The starting design was a nanobody that lay across a mostly helical face of its target, a HAD-superfamily hydrolase (subfamily IA, variant 3) from Candidatus Giovannonibacteria. Every structure and binding outcome described here was computed rather than measured.

Target: MIKTILLDAGGVLYLNNGGKGYVNPPLLRFIQKNQDRYIFGVISMTQYDLENILAQDNIRQLFDIVLTTGKENLDKTNPEIYQLALKQLHSSAEEAIFIDNYEEYVQVAEKAGIKSILYTTFEKLESRLRALGINV

Starting nanobody, numbered sequentially like the target: QVQLVESGGGLVQPGGSLRLSCAASGFTISDAVMSWVRQAPGEGFEWVSSISISGRTKDGDSAKGRFTTSRDDAKNTLYLQMSNLQPEDTGVYYCATYIVDDDYTATNSWGQGTQVTVSS

Co-folded model of the target and the binder:
């Protein structure tokens, strides 16, 4: 039973339309409506203070953890970052999914035992989530 | 139009208490995730506490055990009860929400903030 949803920030939670980034609206609505059903976390490659960015955008409260590879001296090509996220959330790999817009990172998380989804559009993500028994 | 108006800030001694209010208009607060966010002088933003659509509260690390978020749906008002305040709690406290409507128009709304100063 999936209880934990791990998200990339850039290209997933934050979109870019050739300019300033913005929060992905249908994904944000899904997260807000499902706060009581799933644990949400963010794993990002950013060197910036993502905690501050998420608080400034008034979405930090939606996530139980925020991991940045610059701060942890790990990156998403290393399966240890996914294991760290699971440990901090007290979740098993079988109870989690990982969503990222880079196929390489999706494949690394799969090798770490986490069901993973390549993000392209919210419509396609929604179909994959329904197939996993996740209410959308 | 969405509006959020904070009040209840002030000067308090360490160990003291304050109750912040946020009057909301232009939407029903029980339809949104409502949050308290603060900014200390010269610092970035820090999430303090929030209440979900169903009424479940969640607290940031610095607030846990000392602050209680609640809402009064009849008054469309969010509250933050703060106790055992310390100098590091000094900052501007904002009421905020990010609303996504049916056409996926997303609006991040902030109040003007209310100053909390904890000083001996």
């Amino acid at each position: 039973m999936i209880k934990t949803i791990l998200l990339d920030a850039g290209g997933v939670l934050y979109l870019n339309n050739g300019g300033k980034g913005y929060v992905n609206p249908p994904l944000l609505r899904f997260i807000q409506k499902n706060q009581d059903r799933y644990i949400f976390g963010v794993i990002s490659m950013t060197q910036y203070d993502l905690e501050n960015i998420l608080a400034q955008d008034n979405i930090r409260q939606l996530f139980d953890i925020v991991l940045t590879t610059g701060k942890e001296n790990l990156d998403k090509t290393n399966p240890e970052i996914y294991q760290l996220a699971l440990k901090q959330l007290h979740s098993s790999a079988e109870e989690a999914i990982f969503i990222d817009n880079y196929e390489e990172y999706v494949q690394v998380a799969e090798k770490a035992g986490i069901k993973s989804i390549l993000y392209t559009t919210f419509e396609k993500l929604e179909s994959r989530l329904r197939a996993l028994g996740i209410n959308v | 139009q969405v509006q959020l108006v904070e009040s209840g800030g002030g000067l308090v001694q360490p160990g003291g208490s304050l109750r912040l209010s946020c009057a909301a208009s232009g939407f029903t607060i029980s339809d949104a995730v409502m949050s308290w966010v603060r900014q200390a002088p010269g610092e970035g933003f820090e999430w303090v506490s929030s209440i979900s659509i169903s009424g479940r509260t969640k607290d940031g690390d610095s607030a846990k055990g000392r602050f209680t978020t609640s809402r009064d749906d009849a008054k469309n008002t969010l509250y933050l009860q703060m106790s055992n305040l310390q100098p590091e709690d000094t900052g501007v406290y904002y009421c905020a929400t990010y609303i996504v409507d049916d056409d996926y128009t997303a609006t991040n709304s902030w109040g003007q903030g209310t100053q909390v100063t904890v000083s001996s």

CDR3 covered the target's stretch from V23 to Q32 and reached across to N58. CDR2 met a charged edge, pairing binder R56 with target D36 and binder K58 with target D64. The binder's V33, S35, W47 and S50 surrounded target Q61, while framework F45 and W110 rested against target Q56.

The first variant changed S to K at position 35 and Y to L at position 104. The predicted effect on affinity was severely detrimental. Binder S35 had hydrogen-bonded to target Q61, and Y104 had lain against target P26 and R29. The variant could not be placed reliably. Lysine may have been too long for the space beside Q61, but either change could have been responsible.

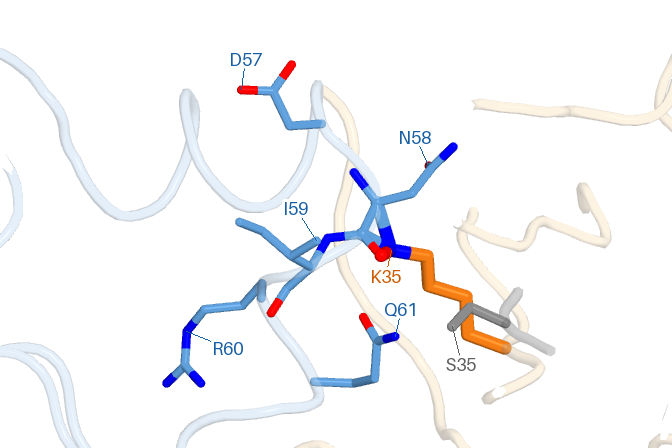
S to K at position 35 beside target D57 to Q61, with the old side chain gray, the new one orange and target residues blue. The close-ups each come from a single predicted structure, whose polar contacts are dashed; some don't hold up in repeat predictions, and the text doesn't count them.

With S to T at position 52 and Y to D at position 104, the model reckoned the binder weaker than the running best. T52 hydrogen-bonded to target D36, and D104 formed a salt bridge with target R29. However, binder D102 lost its own bridge to R29, and A106 left target P25. The new acid seemingly just displaced the old one.

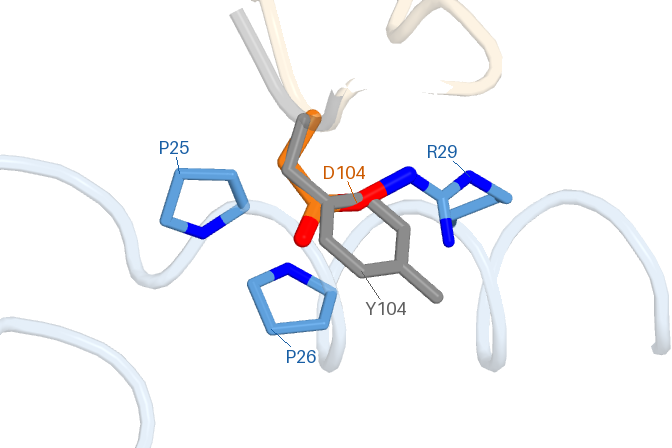
Y to D at position 104, with target P25, P26 and R29.

The binder with S to P at position 54 was predicted to underperform the running best. This CDR2 serine had hydrogen-bonded to target D36, whereas proline only pressed against it. Proline has no donor to offer a carboxylate, which probably explained the loss.

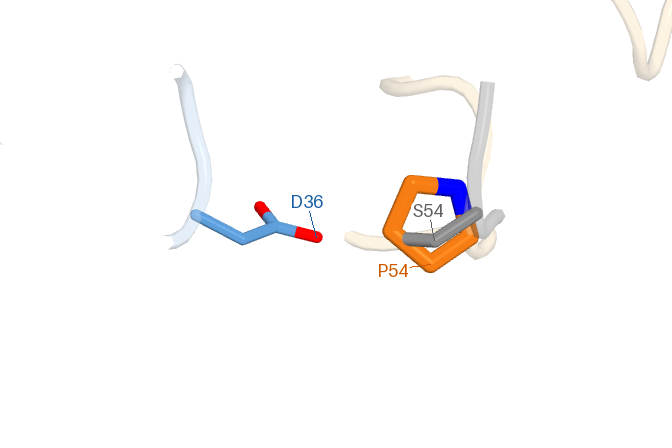
S to P at position 54, with target D36.

Changing S to I at position 52 was expected to raise affinity. Serine had only grazed target D36, while isoleucine settled against target Q35, presumably burying some of its side-chain carbon. This variant became the running best.

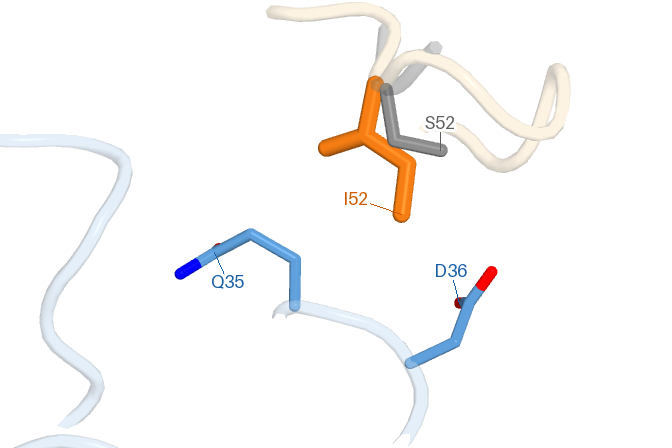
S to I at position 52, with target Q35 and D36.

For D to W at position 102 with Y to F at position 104, no real effect on affinity was expected. W102 gave up the salt bridge to target R29, and F104 kept tyrosine's packing on target P26 and R29. Neither the bridge nor the hydroxyl seemed essential, and the running best stood.

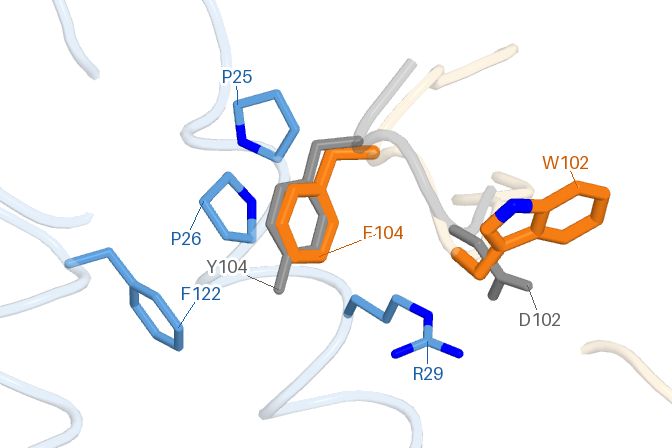
D to W at position 102 and Y to F at position 104, with target P25, P26, R29 and F122.

By the model's reckoning, A to L at position 96 made a far weaker binder. Both side chains, at the base of CDR3, touched target N58, but with leucine, binder F45 came away from target A55. The added bulk may have propped the surfaces apart.

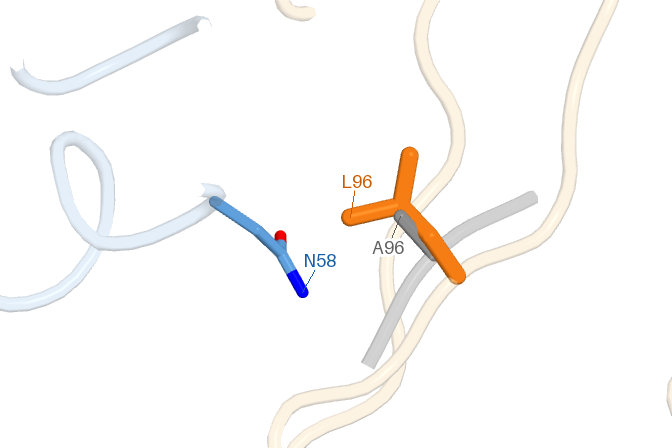
A to L at position 96, with target N58.

The binder with I to L at position 53 and D to E at position 102 was predicted to outbind the running best. L53, like isoleucine, only brushed target Q32, and E102 lost the salt bridge to target R29, so neither side chain explained the gain. Elsewhere, binder V100 gained a backbone hydrogen bond to R29, and N108 and W110 engaged target N58. Both changes were carried forward.

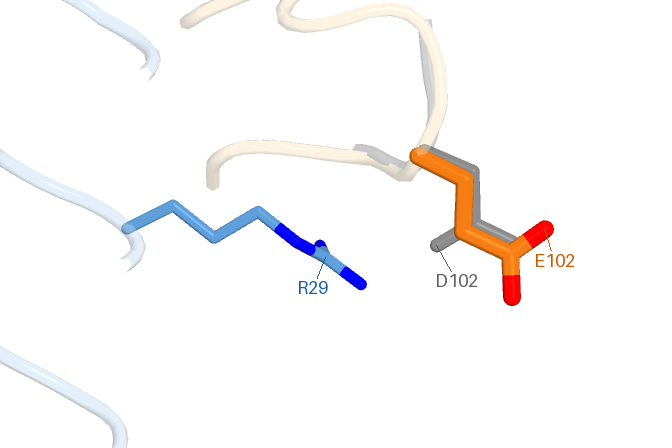
D to E at position 102, with target R29.

With Y to N at position 98 and V to N at position 100, modelled affinity fell. The asparagines added hydrogen bonds to the target backbone at D57 and P25, but position 98 lost target V23. Both sat against target L28, where the cost of stripping water from an amide may have outweighed the new bonds.

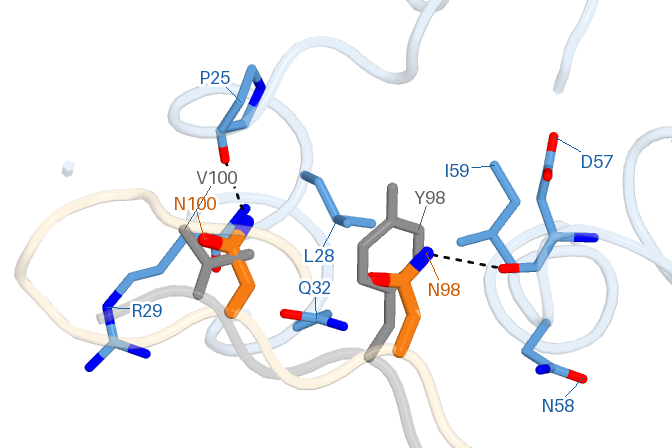
Y to N at position 98 and V to N at position 100, with target P25, L28, R29, Q32 and D57 to I59.

The computed effect of S to H at position 50 with E to Q at position 102 was detrimental. H50 still lay against target Q61, and Q102 remained marginal to target R29, but binder F45 lost its hold on target N52, A55 and Q56. The larger ring beside Q61 may have shifted the framework, though it was never tried alone.

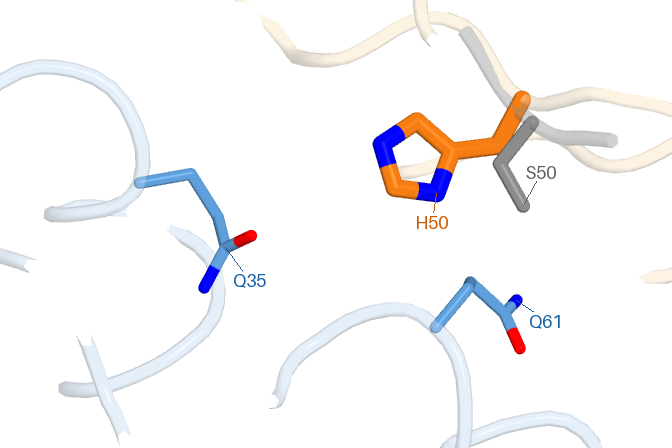
S to H at position 50, with target Q35 and Q61.

The model rated V to Y at position 33 with K to N at position 58 far weaker than the running best. In CDR1, Y33 traded target Q32 for Q61. Binder K58 had bonded to the target's Q35, Q61 backbone and D64, whereas the shorter, neutral asparagine scarcely reached Q35. Losing that network was a plausible cause, as was crowding by tyrosine.

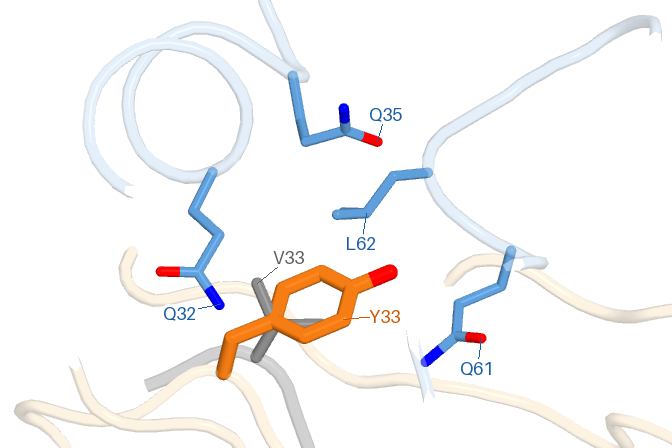
V to Y at position 33, with target Q32, Q35, Q61 and L62.

The binder with A to I at position 96 was predicted to fall far short of the running best. Isoleucine still touched target N58, but binder F45 lost target N52 and A55, and W47 lost target R60. As with leucine, there seemed to be too little room.

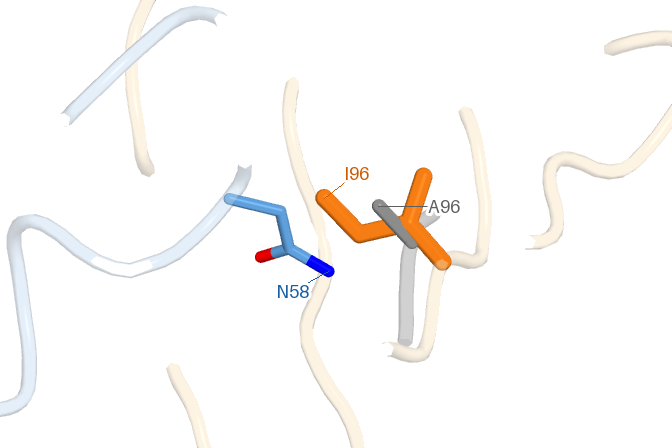
A to I at position 96, with target N58.

Changing E to D at position 102 and Y to H at position 104 was expected to lower affinity sharply. D102 restored the salt bridge to target R29, while H104 kept target P26 and let go of R29. Histidine's polarity may have suited the proline surface poorly, though the contacts did not account for so large a drop.

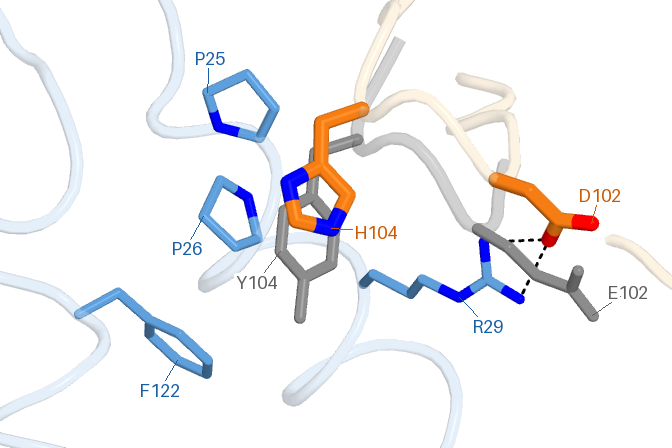
E to D at position 102 and Y to H at position 104, with target P25, P26, R29 and F122.

For K to S at position 58 with E to W at position 102, the predicted effect was strongly detrimental. S58 made no lasting contact, W102 only skimmed target R29, and binder F45 disengaged. Since W102 had been tolerated in an earlier pairing, the lysine's lost bonds to target Q35, Q61 and D64 were the likelier cause.

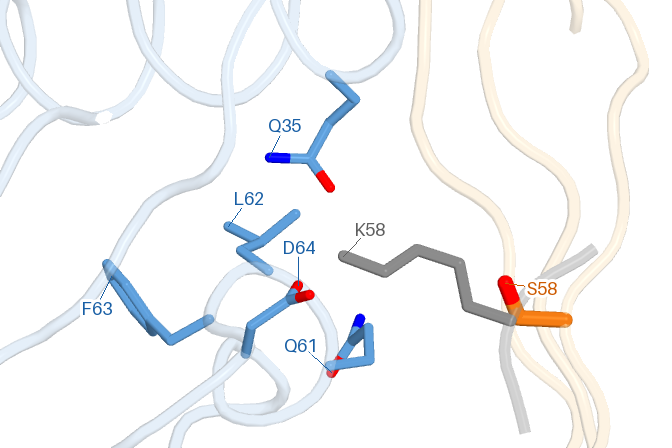
K to S at position 58, with target Q35 and Q61 to D64.

By the model's reckoning, Y to I at position 98 with Y to M at position 104 gave a stronger binder. I98 exchanged target V23 for N58 while keeping L28, I59 and the backbone bond to Q32. M104 touched only target P26. Aliphatic side chains apparently served these nonpolar patches well, though the credit could not be divided. This became the running best.

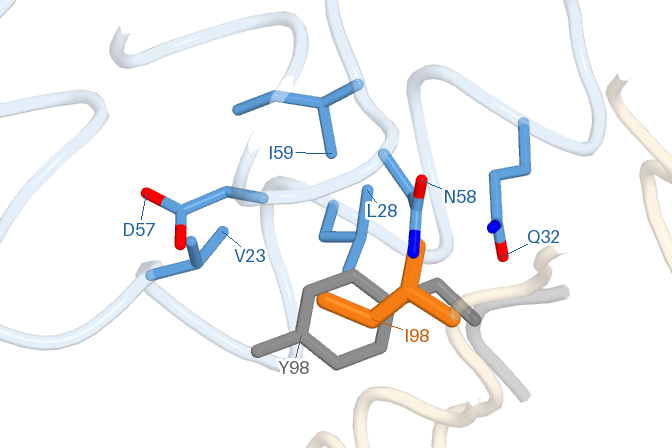
Y to I at position 98, with target V23, L28, Q32 and D57 to I59.

The binder with S to N at position 35 was predicted to roughly match the running best. Asparagine preserved the hydrogen bond to target Q61 and added some packing, so a modest polar side chain seemed sufficient. Serine was retained.

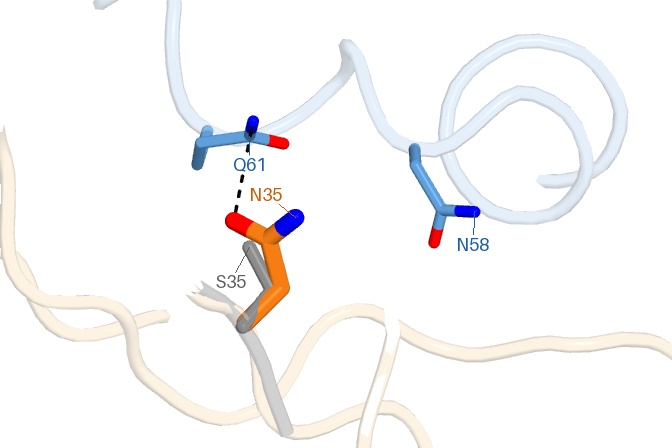
S to N at position 35, with target N58 and Q61.

With I to S at position 52 and I to N at position 98, expected affinity dropped. S52 swapped packing on target Q35 for a hydrogen bond to D36, undoing an earlier gain. N98 bonded to the backbone of target D57, but again put an amide against target L28 and I59. Polar bonds looked a poor substitute for packing at these sites.

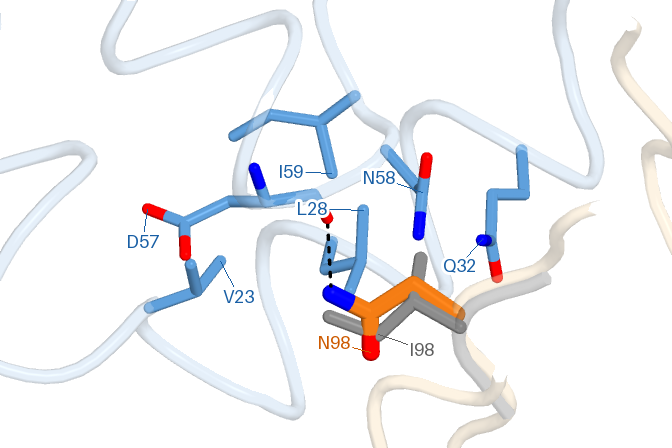
I to N at position 98, with target V23, L28, Q32 and D57 to I59.

The modelled effect of R to N at position 56 with V to Q at position 100 was detrimental. N56 reduced the salt bridge with target D36 to a hydrogen bond and lost the backbone of target Q35. Q100 bonded to the target backbone at P25 and R29 but no longer packed on P25. Either loss could have mattered.

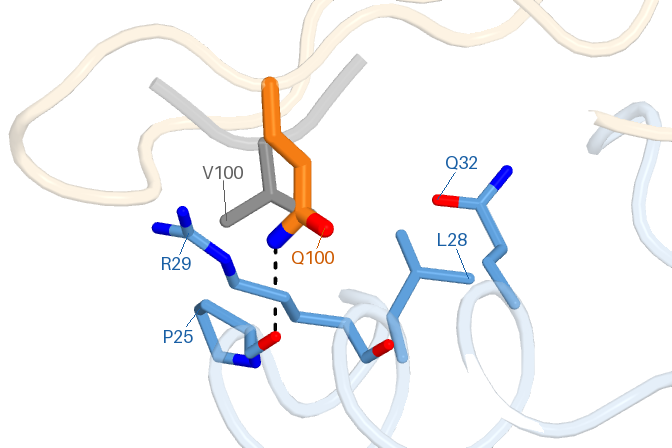
V to Q at position 100, with target P25, L28, R29 and Q32.

The best design overall carried I52, L53, I98, E102 and M104. It had a confidently modelled interface and was predicted to bind far better than the start.

Final design: QVQLVESGGGLVQPGGSLRLSCAASGFTISDAVMSWVRQAPGEGFEWVSSIILSGRTKDGDSAKGRFTTSRDDAKNTLYLQMSNLQPEDTGVYYCATIIVDEDMTATNSWGQGTQVTVSS

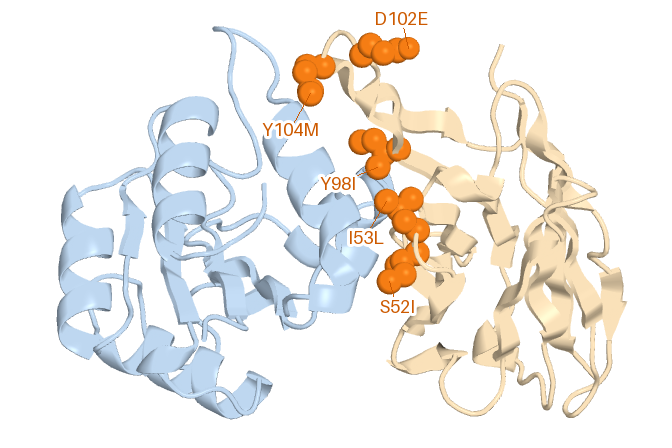
The final complex, with the target pale blue, the binder pale orange and side chains that differ from the start as orange spheres.

For this target, the predictions favor nonpolar side chains at binder positions 98, 100 and 104, covering target P25, P26, L28 and I59, and isoleucine at 52 against target Q35. On the charged edge, they favor a hydrogen-bond donor at binder position 54 and arginine at 56 for target D36, and lysine at 58 for target D64. Much of this rests on paired changes, so individual contributions are uncertain.

They also favor alanine at binder position 96 and, more tentatively, compact side chains at 33, 35 and 50 around target Q61, with framework F45 and W47 left seated. A salt bridge to target R29 appears dispensable. The things to avoid are bulk at 96, shortening the binder's K58, and trading nonpolar packing for extra hydrogen bonds.